# Designing a minibinder for a Chloroflexota STAS/SEC14 domain-containing protein

Target: MGCEISWYIPGRVVKAEFSGDINLQEAEAASELATQFIQSGEPPLVHLLADATKLERFPTNLNLLNRSASKHLWQPKLGWTIVISTNSTTRFISGIITQVARVRFRMFPTYSEGLNFLADQDSTLRDIIANMSTVATE

Starting binder: MSQSEIVILIALFVLFSGVNRAKHEGVLTKEEYDRVIKALEEMEKNLGEDSIELVKNFSKYLKKVYEEYEEKNQ

This is the structural model for those sequences.
Amino acid sequence: MGCEISWYIPGRVVKAEFSGDINLQEAEAASELATQFIQSGEPPLVHLLADATKLERFPTNLNLLNRSASKHLWQPKLGWTIVISTNSTTRFISGIITQVARVRFRMFPTYSEGLNFLADQDSTLRDIIANMSTVATE
Amino acid sequence: MSQSEIVILIALFVLFSGVNRAKHEGVLTKEEYDRVIKALEEMEKNLGEDSIELVKNFSKYLKKVYEEYEEKNQ
């Protein structure tokens, strides 16, 4: 039970919550399920919020990951991928990634920062996210 | 595994997917390749030794991907 896939915002934002040790088979299953959520979501874009704060181990073979566990990343309906990790290098890595123009990808230490970024990028989510921030953080 | 290594692995995985998509779509340019290489160099300068090897392995693979792409598009 290393990954749980659900709607964070129904039809609009998929949540992938990782915990413990994730092996390649679990990453593949997560990618397949995330793909199904993205495909069933509302056009034009379905965003992905990946919570890595409880993740303890991730596969290190990038070739195998790309071949087996990247299906969701190829979906035309996929909007932003936002990864939440409290590690101190998160902001540094996020700054570097912004230099690569083809990838809608950011990392943030908190849900609040990630959701605020998403509201800035997709104005149709602004009111929904503002209501979640009022309830969740206060 | 350290949380720093996990963050780097996830970032490399997403970048790798992006490069492979650009290659598949026939739009992988030298400028895009150079930006990714520069990003990887910046990571190497600022990461601990436990993480540098992951970035170096990805850099080797990315070079191979780009060389194959260039050969097909000559």

Every structure and change in binding described here is computed, not measured.

## 1. S4→T and N20→E

In the binder's first helix, S4 grazes target N87 and T89, while N20 hydrogen-bonds to target N66. For this mutant, the predicted strength of binding grows, and it becomes the parent.

T4 hydrogen-bonds to target N87, whereas E20 gives up its bond and only brushes target N66 and W74. Threonine's branching may hold the hydroxyl in a useful orientation, though neither substitution is tested alone.

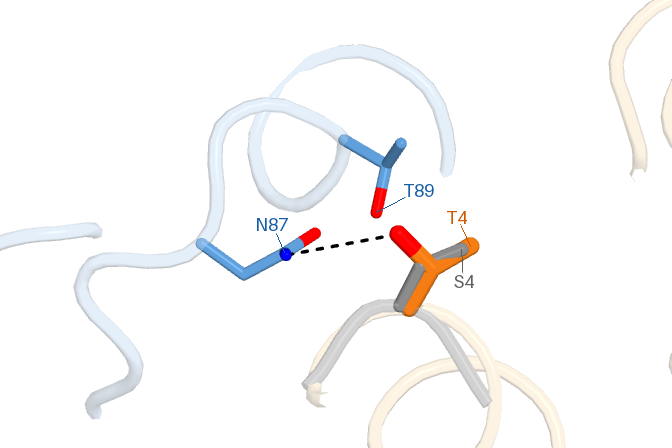
S4→T beside target N87 and T89, with the old side chain gray, the new one orange and target residues blue. The close-ups each come from a single predicted structure, whose polar contacts are dashed; a bond that most other predictions lack is treated as absent in the text.

## 2. M1→F and V27→E

Binder M1, at the N-terminus, lies against target R57 and F58, and V27, in a loop, skims target R102. When these substitutions are introduced, the modelled complex is weaker, so the parent stays.

E27 gains a salt bridge and a backbone hydrogen bond with target R102, but F1 trades target F58 for T60. A rigid ring may fit this spot less well than flexible methionine.

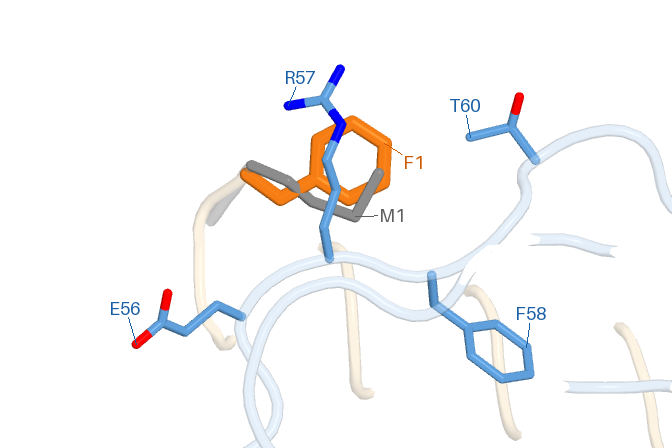
M1→F with target E56, R57, F58 and T60.

## 3. V14→I and S17→F

Midway along the binder's first helix, V14 touches target F105, while S17 meets target L73 and hydrogen-bonds to W74. What the pair does to predicted binding is strengthen it, and both substitutions carry forward.

I14 now reaches target L73 and V103 as well as F105, and F17 spreads across target S70, L73, W74 and V103. Covering more of this largely hydrophobic patch probably outweighs the lost hydrogen bond.

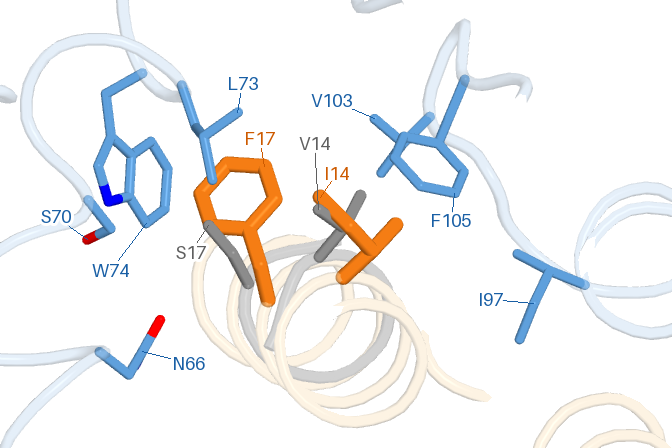
S17→F and V14→I among target residues including L73, W74, V103 and F105.

## 4. I6→T and R35→F

Binder I6 rests on target L55 and E56, and R35, in the second helix, just reaches target V100. Predicted affinity is compromised, and the mutant is dropped.

F35 settles against target V100, but T6 keeps only target L55. The smaller, more polar threonine may cover this loop less well, although the phenylalanine could also be responsible.

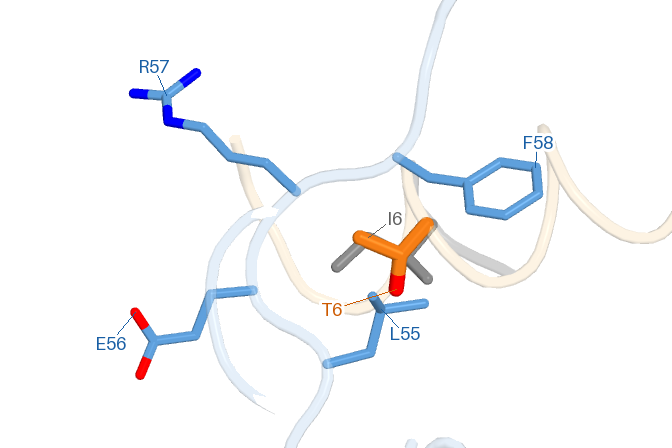
I6→T next to target L55, E56, R57 and F58.

## 5. I14→F and A39→F

Binder I14 nestles among target L73, V103 and F105, while A39, in the second helix, faces target V100. For this variant, computed binding strength shrinks, leaving the parent in place.

F14 swaps target V103 for T81, and F39 adds target I96. Meanwhile, binder V7 loses target I93, and binder A11 shifts from target I97 to I93. One or both rings may be too bulky, nudging the helix out of position.

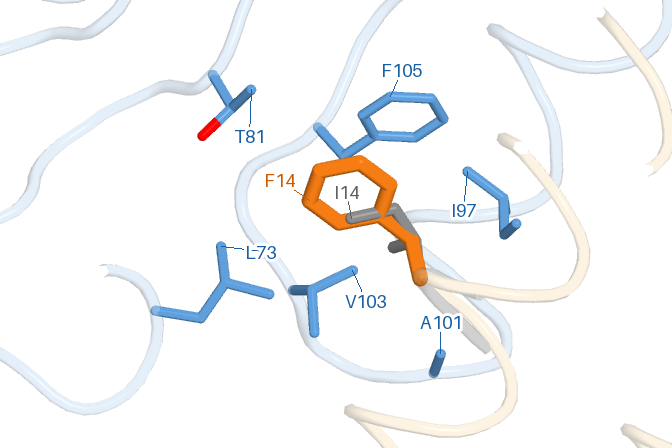
I14→F surrounded by target residues including L73, T81, V103 and F105.

## 6. L12→I and R21→E

Binder L12 touches target L62. Further along the helix, R21 lies against target W74 and hydrogen-bonds to the backbone of target R102. With these substitutions, the predicted complex is much weaker, and neither is kept.

I12 still meets target L62, but E21 only grazes target W74. Glutamate cannot donate a hydrogen bond to a backbone carbonyl, and it lacks arginine's affinity for aromatic faces. That plausibly explains much of the loss, though isoleucine's different branching may contribute.

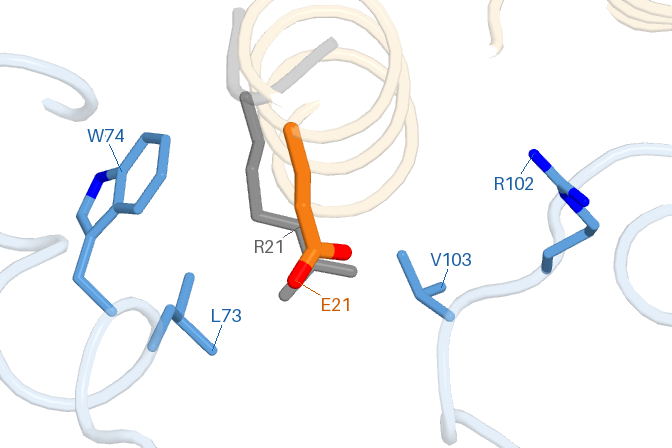
R21→E near target L73, W74, R102 and V103.

## 7. V27→E and E42→N

Binder V27 makes glancing contact with target R102, and E42, in the second helix, leans on target I96. This pair leaves predicted binding essentially as it is, so the parent is retained.

N42 still touches target I96, and E27 again forms a salt bridge with target R102. The bridge brings no evident benefit, perhaps because binder E32 already pairs with that arginine in the starting design. The result also points toward M1→F as the problem in mutant 2, although the parents differ.

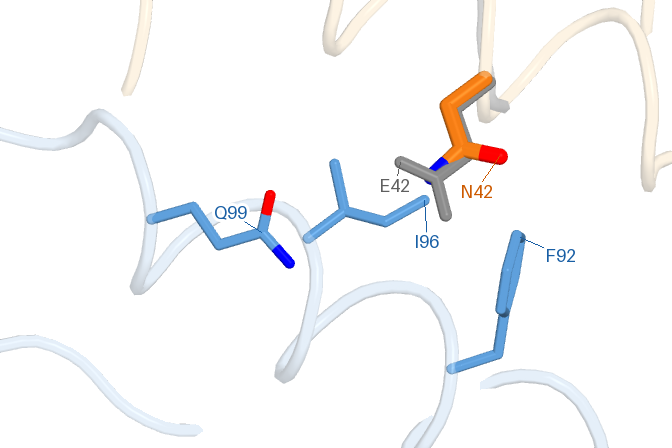
E42→N alongside target F92, I96 and Q99.

## 8. I14→T and F17→H

Binder I14 and F17 share target L73 and V103, with I14 also meeting target F105, and F17 meeting target S70 and W74. Expected affinity falls, and the parent stands.

T14 lets go of target L73, while H17 loses target S70 and V103. Both replacements are smaller and more polar, so the result supports the idea that this patch needs hydrophobic coverage.

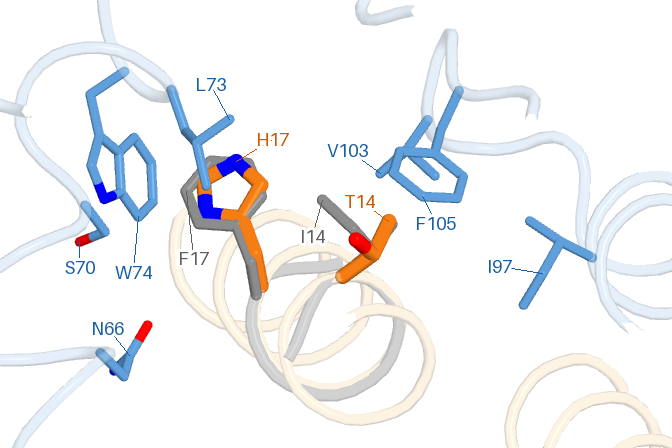
F17→H and I14→T with target residues including S70, L73, W74, V103 and F105.

## 9. M1→F and T4→I

Binder M1 contacts target R57 and F58, and T4 hydrogen-bonds to target N87. For this mutant, predicted binding strength shrinks sharply, and it is set aside.

I4 touches target N87 and T89 but has no hydroxyl to bond with. F1 leaves target R57 and F58 for T60, and its backbone bonds to that of target E56. The drop exceeds that of mutant 2, which also carries F1, hinting that the hydroxyl at position 4 matters.

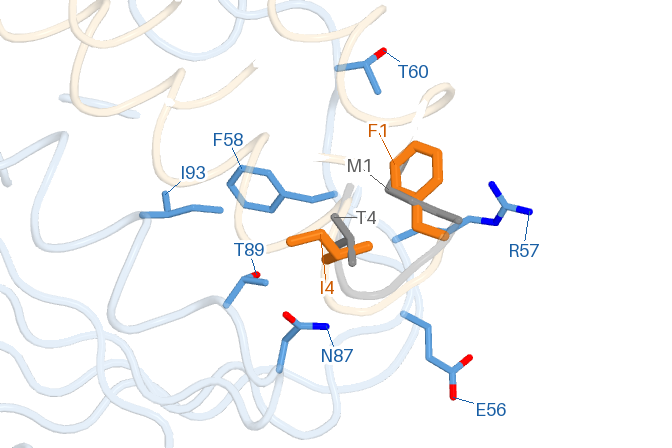
M1→F and T4→I near target residues including E56, R57, F58, T60, N87 and T89.

## 10. I10→T and E20→Q

Binder I10 sits among target F58, V83 and F105, whereas E20 only brushes target N66. When both are replaced, the modelled complex is weaker, so the parent is unchanged.

T10 retains only target F105, and Q20 makes light contact with target W74. Since position 20 hardly engages either way, the likelier cause is putting a short polar side chain into a hydrophobic pocket.

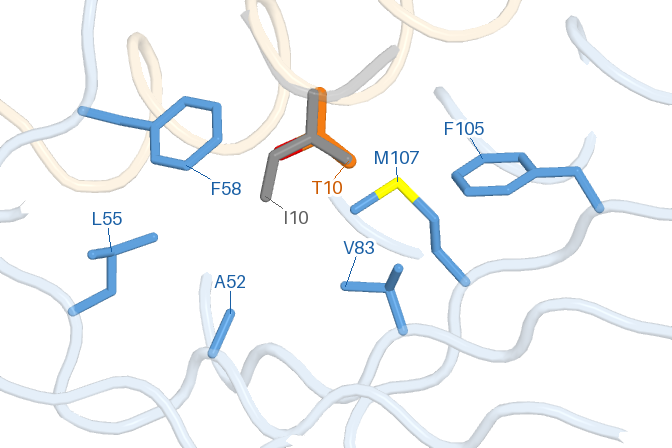
I10→T among target residues including F58, V83 and F105.

## 11. R35→K and E42→K

On the binder's second helix, R35 skims target V100 and E42 touches target I96. The substitutions leave computed binding about where it was, and they are not adopted.

K35 still skims target V100, while K42 grazes target F92, I96 and Q99. Position 42 has now tolerated both losing and reversing its charge, which suggests it lies on a forgiving rim.

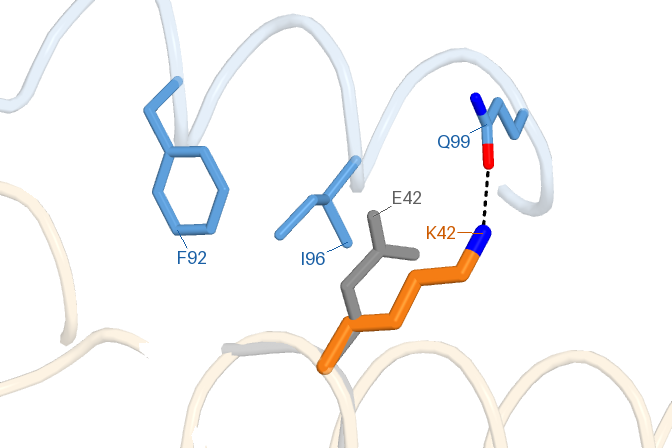
E42→K beside target F92, I96 and Q99.

## 12. F17→T and M43→W

Binder F17 covers target S70, L73, W74 and V103, and M43, in the second helix, rests on target I93, I96 and I97. Predicted affinity is badly compromised, and the mutant is discarded.

T17 gains a hydrogen bond to target N66 but loses target V103. W43 adds target F92, while binder V7 loses target I93 and binder I10 loses target V83. Removing the ring at 17 probably hurts, and the large tryptophan may disturb neighboring contacts too.

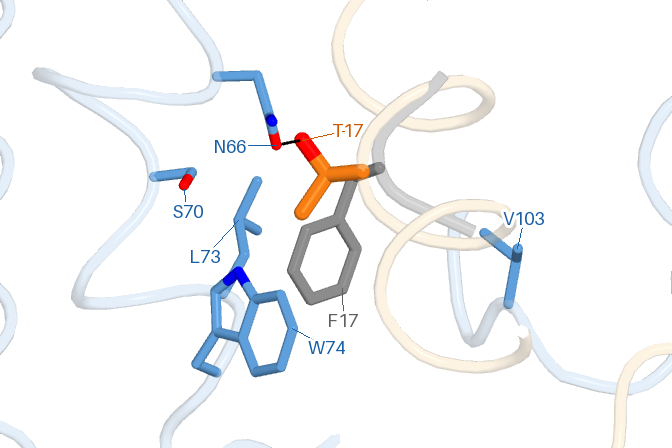
F17→T with target N66, S70, L73, W74 and V103.

## 13. L12→Y and F16→L

Binder L12 and F16, a helical turn apart, both meet target L62, and F16 extends to target N63 and N66. For this variant, the expected strength of binding drops steeply, so the parent remains.

Y12 keeps target L62, and L16 loses target N63. That modest change in contacts hardly explains so large a fall. Position 12 may need leucine's particular shape, or position 16 the broad face of a ring.

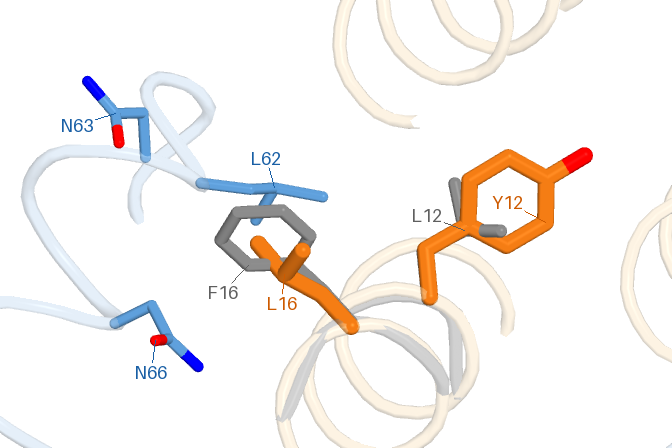
F16→L and L12→Y against target L62, N63 and N66.

## 14. V7→L and A39→D

Binder V7 touches target N87, I93 and M107, and A39 faces target V100. Once these substitutions are in, the predicted complex is weaker, and neither goes forward.

L7 exchanges target I93 for S85 and T90, and neighboring binder I10 loses target V83. D39 places a charge against hydrophobic target I96 and V100. Either the longer leucine or the cost of stripping water from aspartate could account for the decline.

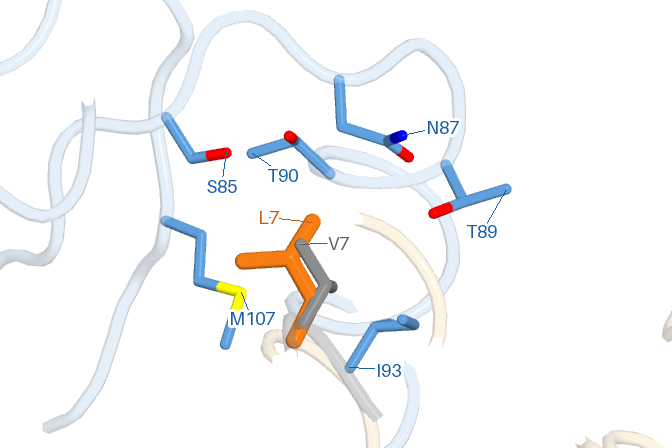
V7→L amid target S85, N87, T89, T90, I93 and M107.

## 15. L9→F and E42→A

Binder L9 lies along target F58 and T60, and E42 meets target I96. The effect on modelled binding is to weaken it, so the parent holds.

A42 still reaches target I96. F9 moves from target F58 to L62, while binder I10 loses target F58 and binder F16 loses target L62. Given the earlier tolerance at position 42, crowding by the new ring is the more likely explanation.

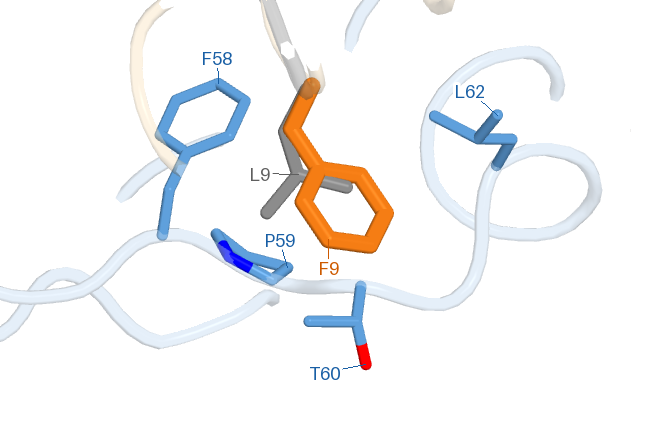
L9→F next to target F58, P59, T60 and L62.

## 16. A22→M and Y61→D

Binder A22, late in the first helix, scarcely reaches target R102. Y61, in the third helix, lies against target N63 and hydrogen-bonds to it. Predicted affinity improves, making this mutant the new parent.

M22 rests against target R102, binder L9 picks up target L62, and D61 makes no consistent contact. Methionine may help by lying along the arginine's nonpolar stem. The tyrosine's contact seems dispensable, though the two effects cannot be separated.

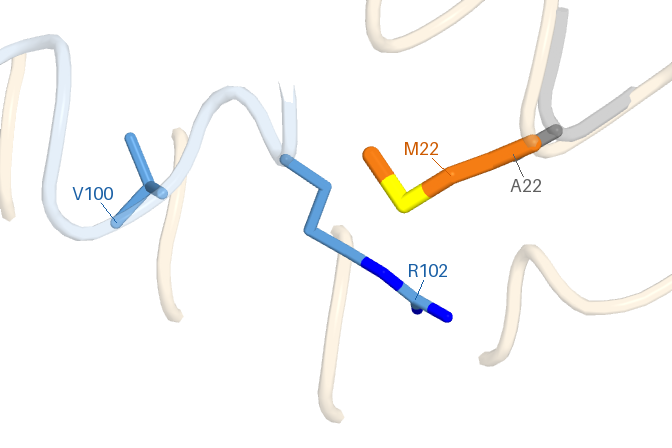
A22→M near target V100 and R102.

## 17. L12→F and L15→R

Binder L12 contacts target L62, while L15 sits against target I97 and A101. For this mutant, predicted binding strength shrinks drastically, and the parent is kept.

The complex cannot be modelled reliably, so no new contacts can be assigned. Arginine would bring a charge to a hydrophobic surface, a plausible penalty. Every replacement of L12 has also accompanied a large loss, though always with a second substitution.

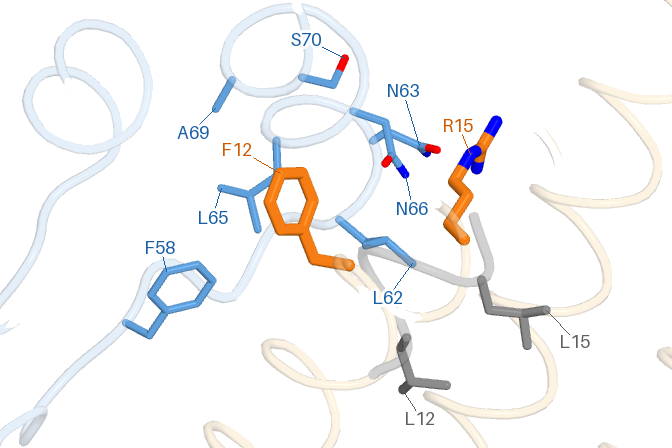
L15→R and L12→F with target residues including F58, L62, N63, L65 and N66.

## 18. G48→P and K72→E

Neither binder G48, in a loop, nor K72, near the end of the third helix, regularly touches the target. When both are substituted, the predicted complex is about as tight as before, and the parent stays.

P48 and E72 also sit clear of the target. Binder L47 gains target T89 and F92, and binder R35 bonds to the backbone of target Q99, but these additions bring no apparent advantage.

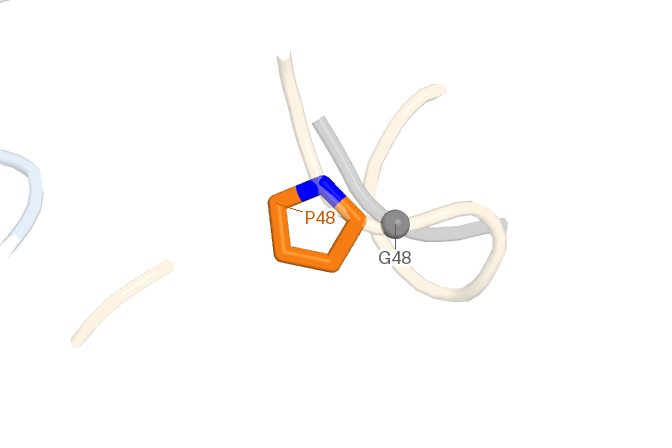
G48→P, with no target residue close enough to be drawn.

## What this target wants from a binder

The best design is mutant 16, which carries S4→T, V14→I, S17→F, N20→E, A22→M and Y61→D. It is predicted to bind far better than the starting binder, and its interface is modelled with confidence.

Final binder: MSQTEIVILIALFILFFGVERMKHEGVLTKEEYDRVIKALEEMEKNLGEDSIELVKNFSKDLKKVYEEYEEKNQ

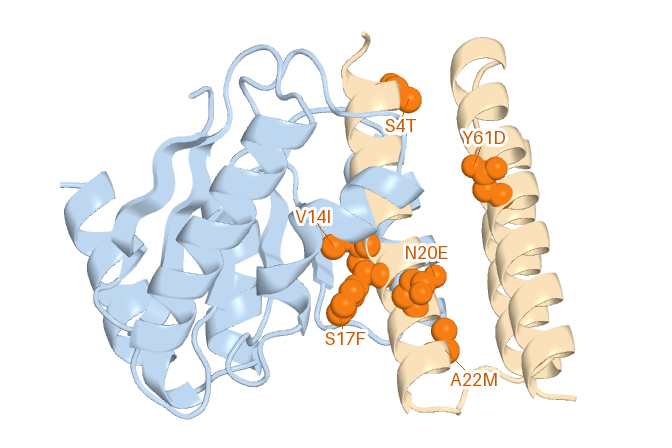
The final complex, with the target pale blue, the binder pale orange and side chains that differ from the start shown as orange spheres.

Because substitutions came in pairs, preferences at individual positions are inferences. The predictions favor a closely fitted hydrophobic face on the binder's first helix. At its center, I10 meets target F58 and V83, I14 meets target L73, V103 and F105, and aromatic F17 covers target L73, W74 and V103. Around these, they favor aliphatic side chains at binder 6, 7, 9, 12 and 15, and keeping F16 against target L62, N63 and N66. Binder F13, never varied, also makes broad contact. The second helix contributes small A39 and flexible M43 against the target's hydrophobic stretch from I93 to V100.

Toward the ends of the first helix, the predictions favor a hydroxyl at binder 4 for target N87, arginine at 21 for target W74 and the R102 backbone, and methionine at 1 and 22. Binder 42, 48 and 72 appear tolerant, as does lysine at 35, and an extra salt bridge from 27 shows no benefit.

The changes to avoid, by these predictions, are polar or charged side chains on the hydrophobic face, charge reversal at binder 21, and large rings at binder 1, 9, 12, 14, 39 or 43. Added bulk appears to help where there is surface left to cover, as at 17, and to hurt where the fit is already snug.